# Reading the interface between a minibinder and an aminoglycoside adenylyltransferase

The target was an aminoglycoside adenylyltransferase from Bacillales.

Target sequence: MLIQDEVLYLRPVTPRDAEAIHASVTEPEIRYLTGTHSLFTVEQVRQHIVTCEDDDSRIDFAVCLREDDTMIGEGGIVEIDVANQLAYFRIAMLGMKNTGKGYGTRAVLLAVRYVFDVLKLNRLQLEVYSHNPHAKRSYEKVGFQVEGILREKLLWDGVYSDEIVMSILRKDYEKKGTAQ

Starting binder sequence: MSLREVLSRMDPRDQKAFLHHFRLFLRKRGLNGDVTVDDYDGADPRARRLLREHIEYFKVARALDRRNV

Nothing here rests on a binding measurement: every structure and every outcome was a computed prediction.

## Binder positions facing the target's H48, E74 and E79

The first variant, Y57H in the binder's helix 3, ranked about level with the starting design. The tyrosine had hydrogen-bonded to the target's H48 and rested against H48 and T51, whereas the smaller histidine only grazed the target's Q47. Giving up those contacts cost nothing evident, which suggested that they contributed little. A hydrogen bond at an interface can be worth little when water serves its partners equally well. The starting design was kept.

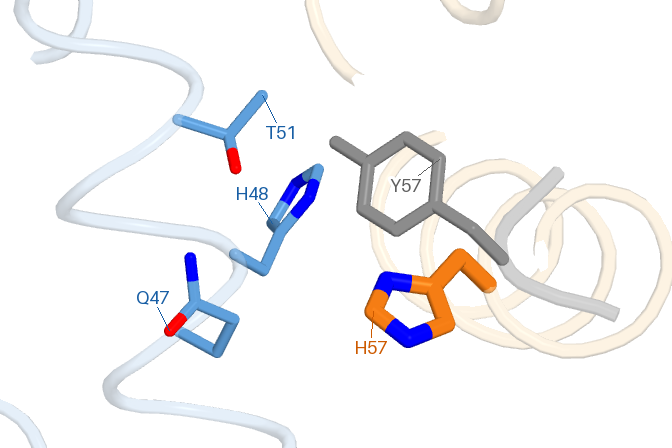
Y57H is shown near target residues Q47, H48 and T51, with the old side chain in gray, the new one in orange and the target's residues in blue. These views use one predicted model apiece and draw its polar contacts as dashes; the text goes by what most predictions agree on, which may be fewer bonds.

R67K, in the binder's C-terminal loop, was predicted to be harmless, though it brought no gain. Like the arginine, the lysine lay against the target's V25 and T34, formed a salt bridge with E74 and sat near the positive charge of R90. Both side chains carry a positive group on a long, flexible stem, and the site seemed to accept either. R67 stayed.

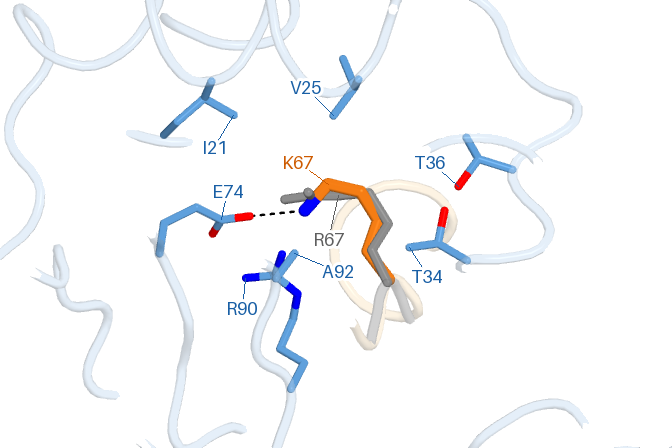
R67K is shown with target residues including V25, T34, E74 and R90.

With R13F, in helix 2, the binder was predicted to bind more weakly. The arginine had leaned on the target's E79 and Y88 while forming salt bridges with E79 and E127. Phenylalanine could not be placed with any confidence, so its contacts were unknown. The likely cost was the loss of a positive charge between acidic side chains, a role that a neutral ring cannot fill. The replacement was dropped.

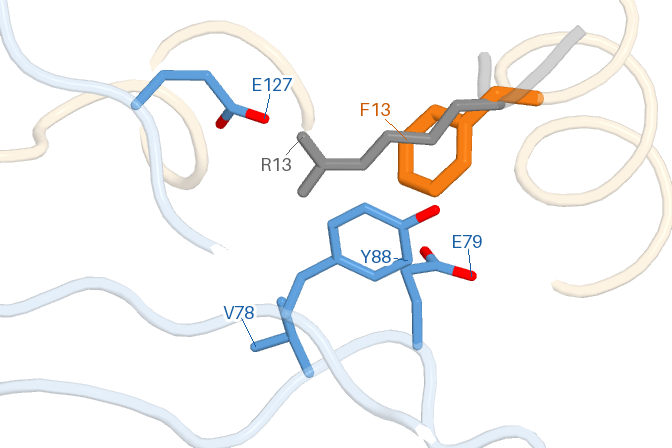
R13F is shown beside the target's V78, E79, Y88 and E127.

## The binder's C-terminal loop

V69A, at the binder's last residue, ranked better than the starting design. Valine had touched the target's I30, L33, T34 and A92, and its backbone had hydrogen-bonded to the backbone of I91, in a target strand. Alanine kept only that backbone bond. The contacts did not explain the gain, since shedding nonpolar contact would usually be expected to hurt. This variant became the best design so far, and A69 was carried forward.

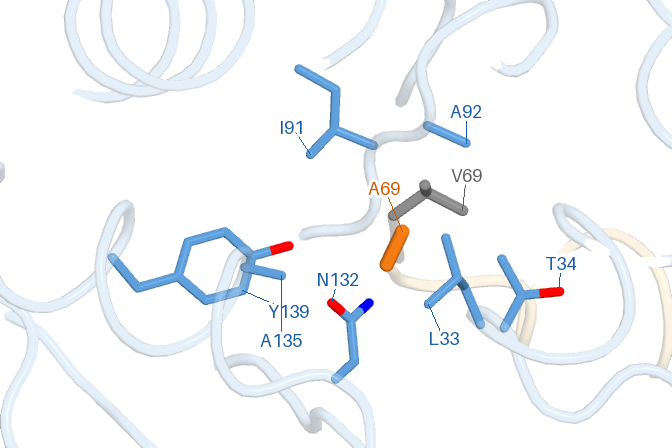
V69A is shown among target residues including L33, T34, I91 and A92.

Made on that new background, R67L was predicted to be harmful. Leucine preserved the arginine's contacts with the target's V25, T34 and T36, as well as the hydrogen bond from its backbone to R90, and the binder's Y57 gained contact with the target's H48. However, the salt bridge to the target's E74 disappeared. Removing a positive charge from the vicinity of R90 apparently did not compensate. Set beside the tolerated lysine, this pointed to the pairing with E74 as the valuable feature of position 67, and the arginine was retained.

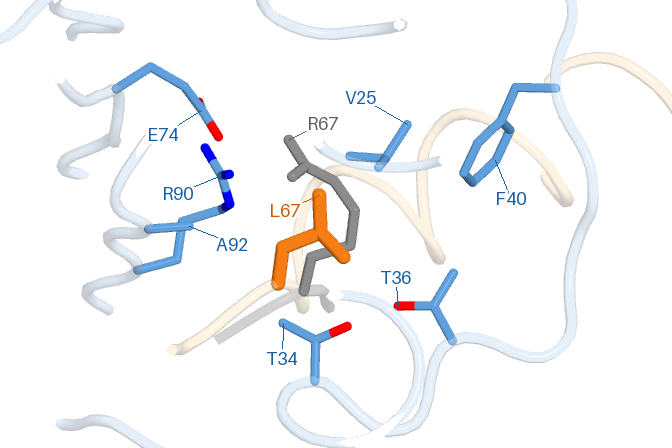
R67L is shown with the target's V25, T34, T36, E74 and R90 among the surrounding residues.

## The helices opposite the target's H48 to R58

H20Y, in helix 2, ranked worse than the best design so far. Histidine had hydrogen-bonded to D55 and S57 in a target loop. Tyrosine still bonded to D55 and touched S57, but the hydrogen bond to S57 was gone, and a new one between the binder's H21 and the target's D55 did not rescue the variant. The compact histidine ring, with a nitrogen on either side, probably matched the spacing of this loop better than a long ring with a hydroxyl at its tip. H20 was kept.

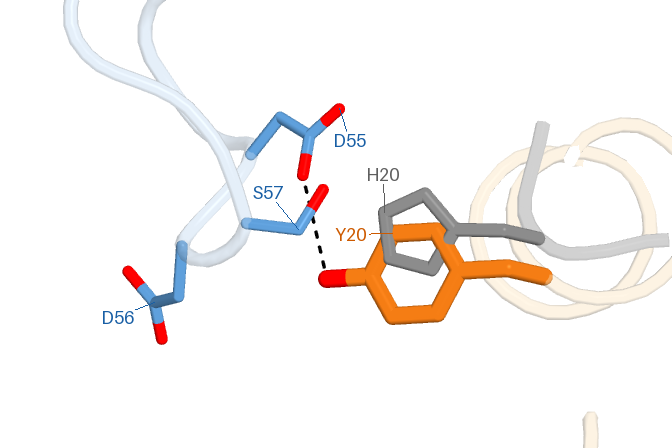
H20Y is shown next to target residues D55, D56 and S57.

A61K+L64Q+A69S, which altered helix 3 and the end of the chain, was predicted to bind far more weakly. The binder's A61 had only brushed the target's H48, and lysine there brought a positive charge close to the target's R58. The binder's L64 had nestled against the target's F40, V45 and H48; glutamine lost V45 but kept the others, along with the hydrogen bond from its backbone to R90. Serine at 69 preserved the backbone bond to the target's I91.

Elsewhere, the binder's V60 lost contact with the target's Q44, and its R66 was no longer near the similarly charged K153 of the target. Repulsion at 61 and a polar amide on a largely nonpolar patch at 64 were both plausible causes, but neither replacement was tested alone. The whole set was discarded.

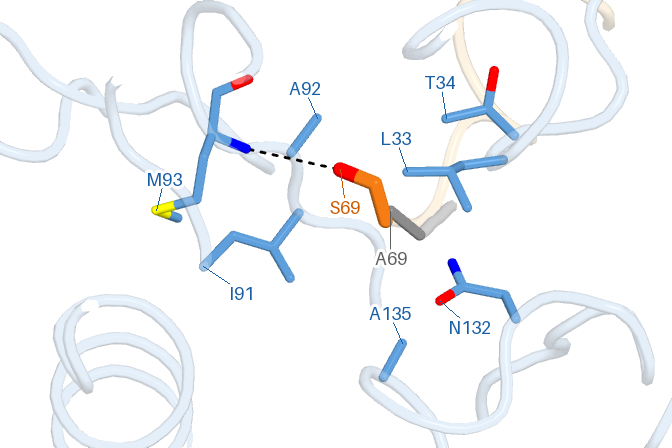
The A69S replacement is shown with target residues including L33, T34, I91, A92 and M93.

L24R, in helix 2, was predicted to be helpful. Leucine had lain against the target's D55, offering only hydrocarbon to a charged group. Arginine maintained that contact, formed salt bridges with the target's D54 and D55, and hydrogen-bonded to the backbone of T51. The binder's K28 also gained a bond to that backbone, while its R66 ceased to sit near the target's K153. Matching an acidic loop with a positive side chain was the most natural explanation. The best design so far now carried L24R+V69A.

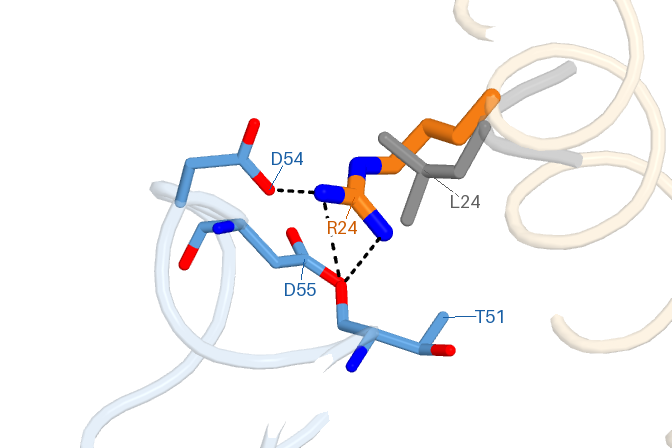
L24R is shown facing the target's T51, D54 and D55.

The next variant, H21F+T36D+A43S, was predicted to bind more tightly than that design. In helix 2, H21 had made only glancing contact with the target's D55 and R58. Phenylalanine instead settled against H48, T51 and C52 on a target helix, where a nonpolar ring could shield surface from water. Binder positions 36 and 43, both in loops, had no lasting contact with the target before or after. F21 was therefore the likeliest source of the gain, although indirect effects from the loops could not be excluded. All three replacements were carried forward.

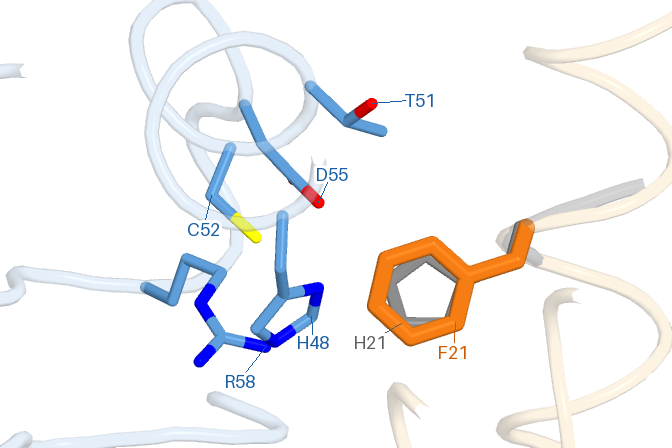
The H21F replacement is shown with target residues H48, T51, C52, D55 and R58.

## The chain terminus and helix 3

A69Q left the ranking essentially unchanged. Glutamine kept alanine's backbone bond to the target's I91, added contacts with L33, T34, A92 and M93, and hydrogen-bonded to the backbone of M93. As with valine earlier, more contact at this position did not mean a better design. The cost of ordering a flexible side chain and stripping away its water may have cancelled the benefit. Alanine remained.

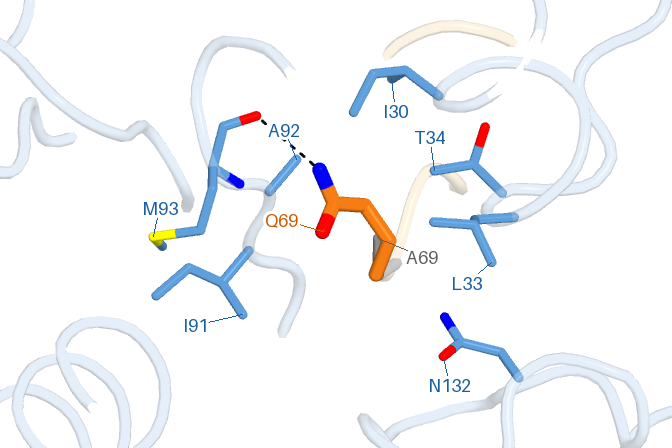
A69Q is shown among target residues including L33, T34, I91, A92 and M93.

Back in helix 3, Y57L was predicted to be neither helpful nor harmful. Leucine made no persistent contact with the target, giving up the tyrosine's hydrogen bond to the target's H48 and its fit against H48 and T51. This agreed with Y57H: chemically different replacements had abandoned the same contacts without an evident penalty, so position 57 appeared permissive. With nothing gained, Y57 stayed.

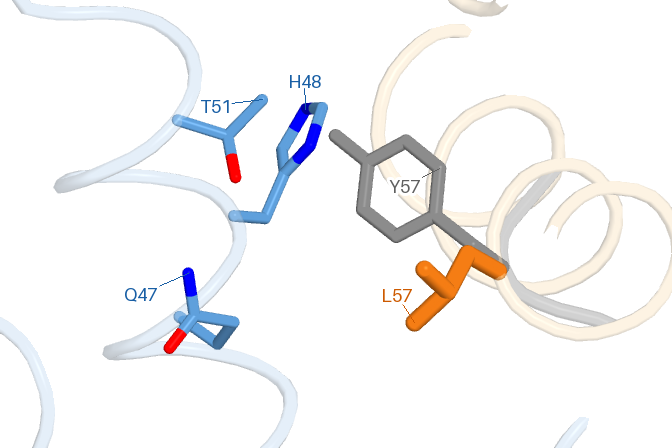
Y57L is shown near the target's Q47, H48 and T51.

## Position 67 together with the helices

R13K+L64I+R67Y, spanning helix 2, helix 3 and the C-terminal loop, ranked far worse than the best design so far. Lysine at 13 still touched the target's Y88 but lost the salt bridges to E79 and E127, suggesting that these required arginine's reach and broad charged head. Isoleucine at 64 retained the target's H48 and the backbone bond to R90 but lost F40 and V45, perhaps because it branches closer to the backbone than leucine does. Tyrosine at 67 lay against the target's T34 and A92, without the E74 salt bridge or the contacts with V25 and R90.

Neighbouring contacts shifted too. The binder's A63 left the target's F40, and its N68 lost a hydrogen bond to the backbone of the target's F89. New contacts, from binder R62 to target E79 and from binder A69 to target A92, did not make up the difference. The blame could not be divided among the replacements, and none was kept, but even the conservative-looking ones had failed to preserve their contacts.

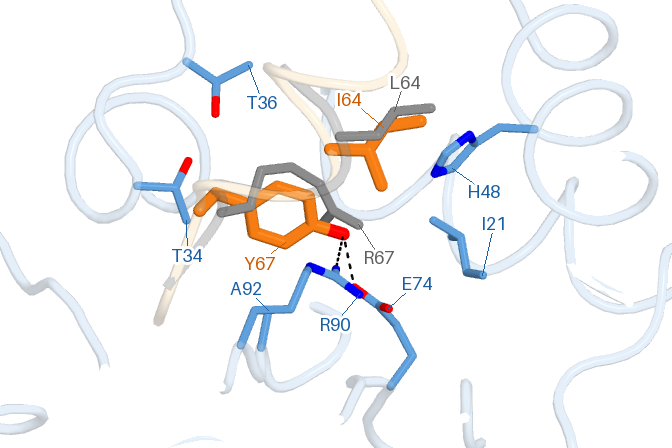
R67Y and L64I are shown with target residues including T34, H48, E74, R90 and A92.

For F21Y+K28N+R67M, in helix 2 and the C-terminal loop, the prediction was far weaker binding. Tyrosine at 21 kept the target's T51 and hydrogen-bonded to R58, but no longer covered H48 and C52. The short, neutral asparagine at 28 lost the lysine's salt bridge to the target's D54 and its bond to the backbone of T51. Methionine at 67 kept the target's V25 and T34 and the backbone bond to R90, yet, like leucine, could not pair with E74.

The binder's R24 also lost its salt bridge to the target's D55, while binder Y57 and A61 picked up contacts with target Q47 and H48, respectively. Lost charge pairing at separate sites plausibly contributed, though the share of each replacement was unknown. The variant was set aside.

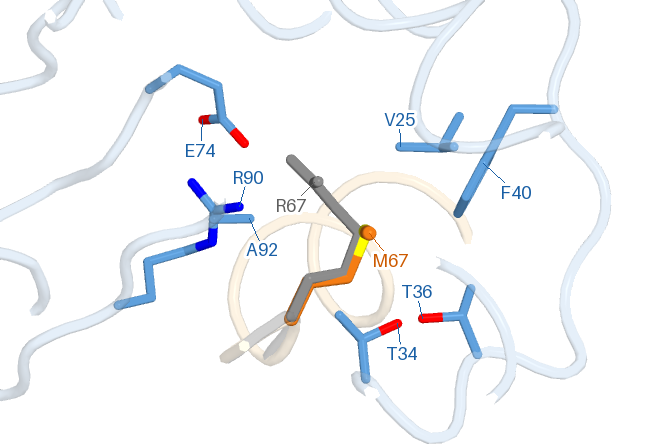
The R67M replacement is shown with target residues including V25, T34, E74 and R90.

## Helix 2 and the target's aspartates

K16H, in helix 2, ranked about the same as the best design so far. Lysine had formed a salt bridge with D81 in a target loop, and histidine found no stable partner. Evidently not every salt bridge carried equal weight; this one may have gained little over leaving its charges in water. K16 was retained.

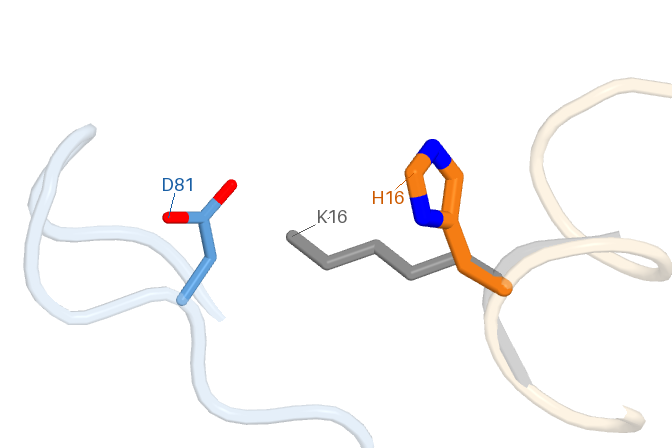
K16H is shown beside the target's D81.

Further along the same helix, R24Y was predicted to be harmful. Tyrosine still rested on the target's D55 and hydrogen-bonded to the backbone of D54, but the arginine's salt bridges to those residues and its bond to the backbone of T51 were lost. The binder's K28 also lost its salt bridge to the target's D54, and its R67 no longer lay against the target's R90. Both leucine and tyrosine had now fared worse than arginine here, supporting the inference that charge mattered more than bulk. R24 stayed.

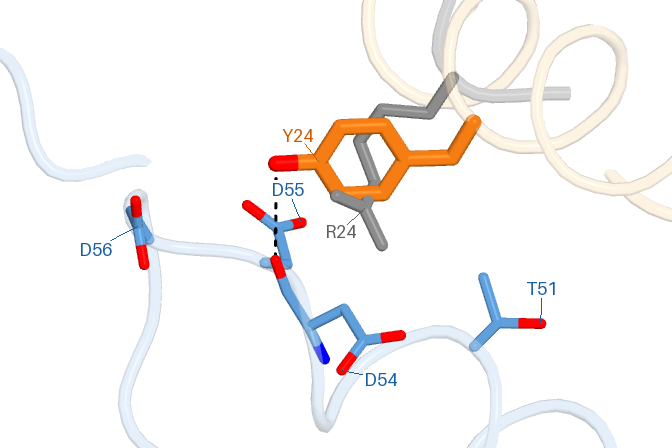
R24Y is shown with target residues T51, D54, D55 and D56.

## The interface as a whole

The best design overall carried H21F+L24R+T36D+A43S+V69A. It ranked far better than the starting design, and its interface was predicted with confidence.

Final binder sequence: MSLREVLSRMDPRDQKAFLHFFRRFLRKRGLNGDVDVDDYDGSDPRARRLLREHIEYFKVARALDRRNA

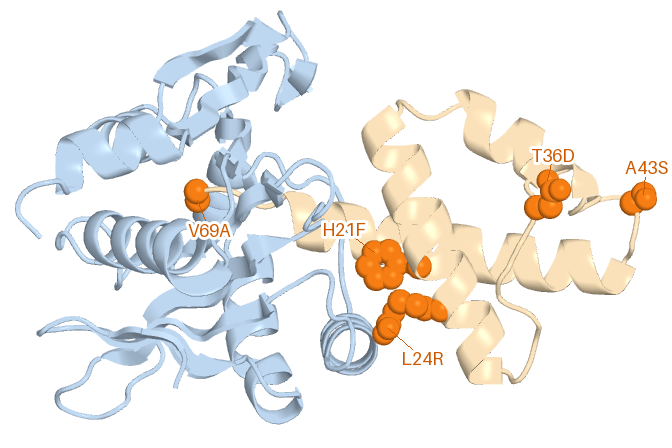
The whole final complex is shown with the target in pale blue, the binder in pale orange and the side chains that differ from the start as orange spheres.

The predictions favored a binder that met the target's acidic residues with well-placed positive charges: arginine at 13 for the target's E79 and E127, arginine at 24 for its D54 and D55, and arginine or lysine at 67 for its E74. They also preferred histidine to tyrosine at 20, where it bonded to the target's D55 and S57.

Less certainly, because the evidence came from combined replacements, they favored phenylalanine at 21 against the target's H48, T51 and C52, leucine at 64 against its F40, V45 and H48, and lysine at 28 beside its D54. At binder position 69, alanine was enough: every residue tried kept the backbone bond to the target's I91, and larger side chains brought no advantage. Binder positions 16 and 57 tolerated the replacements tried.

The clearest things to avoid, according to these predictions, were uncharged side chains at binder positions 13, 24 and 67. A positive charge at 61, near the target's R58, and a polar or differently branched residue at 64 also deserved caution, although each appeared only alongside other replacements.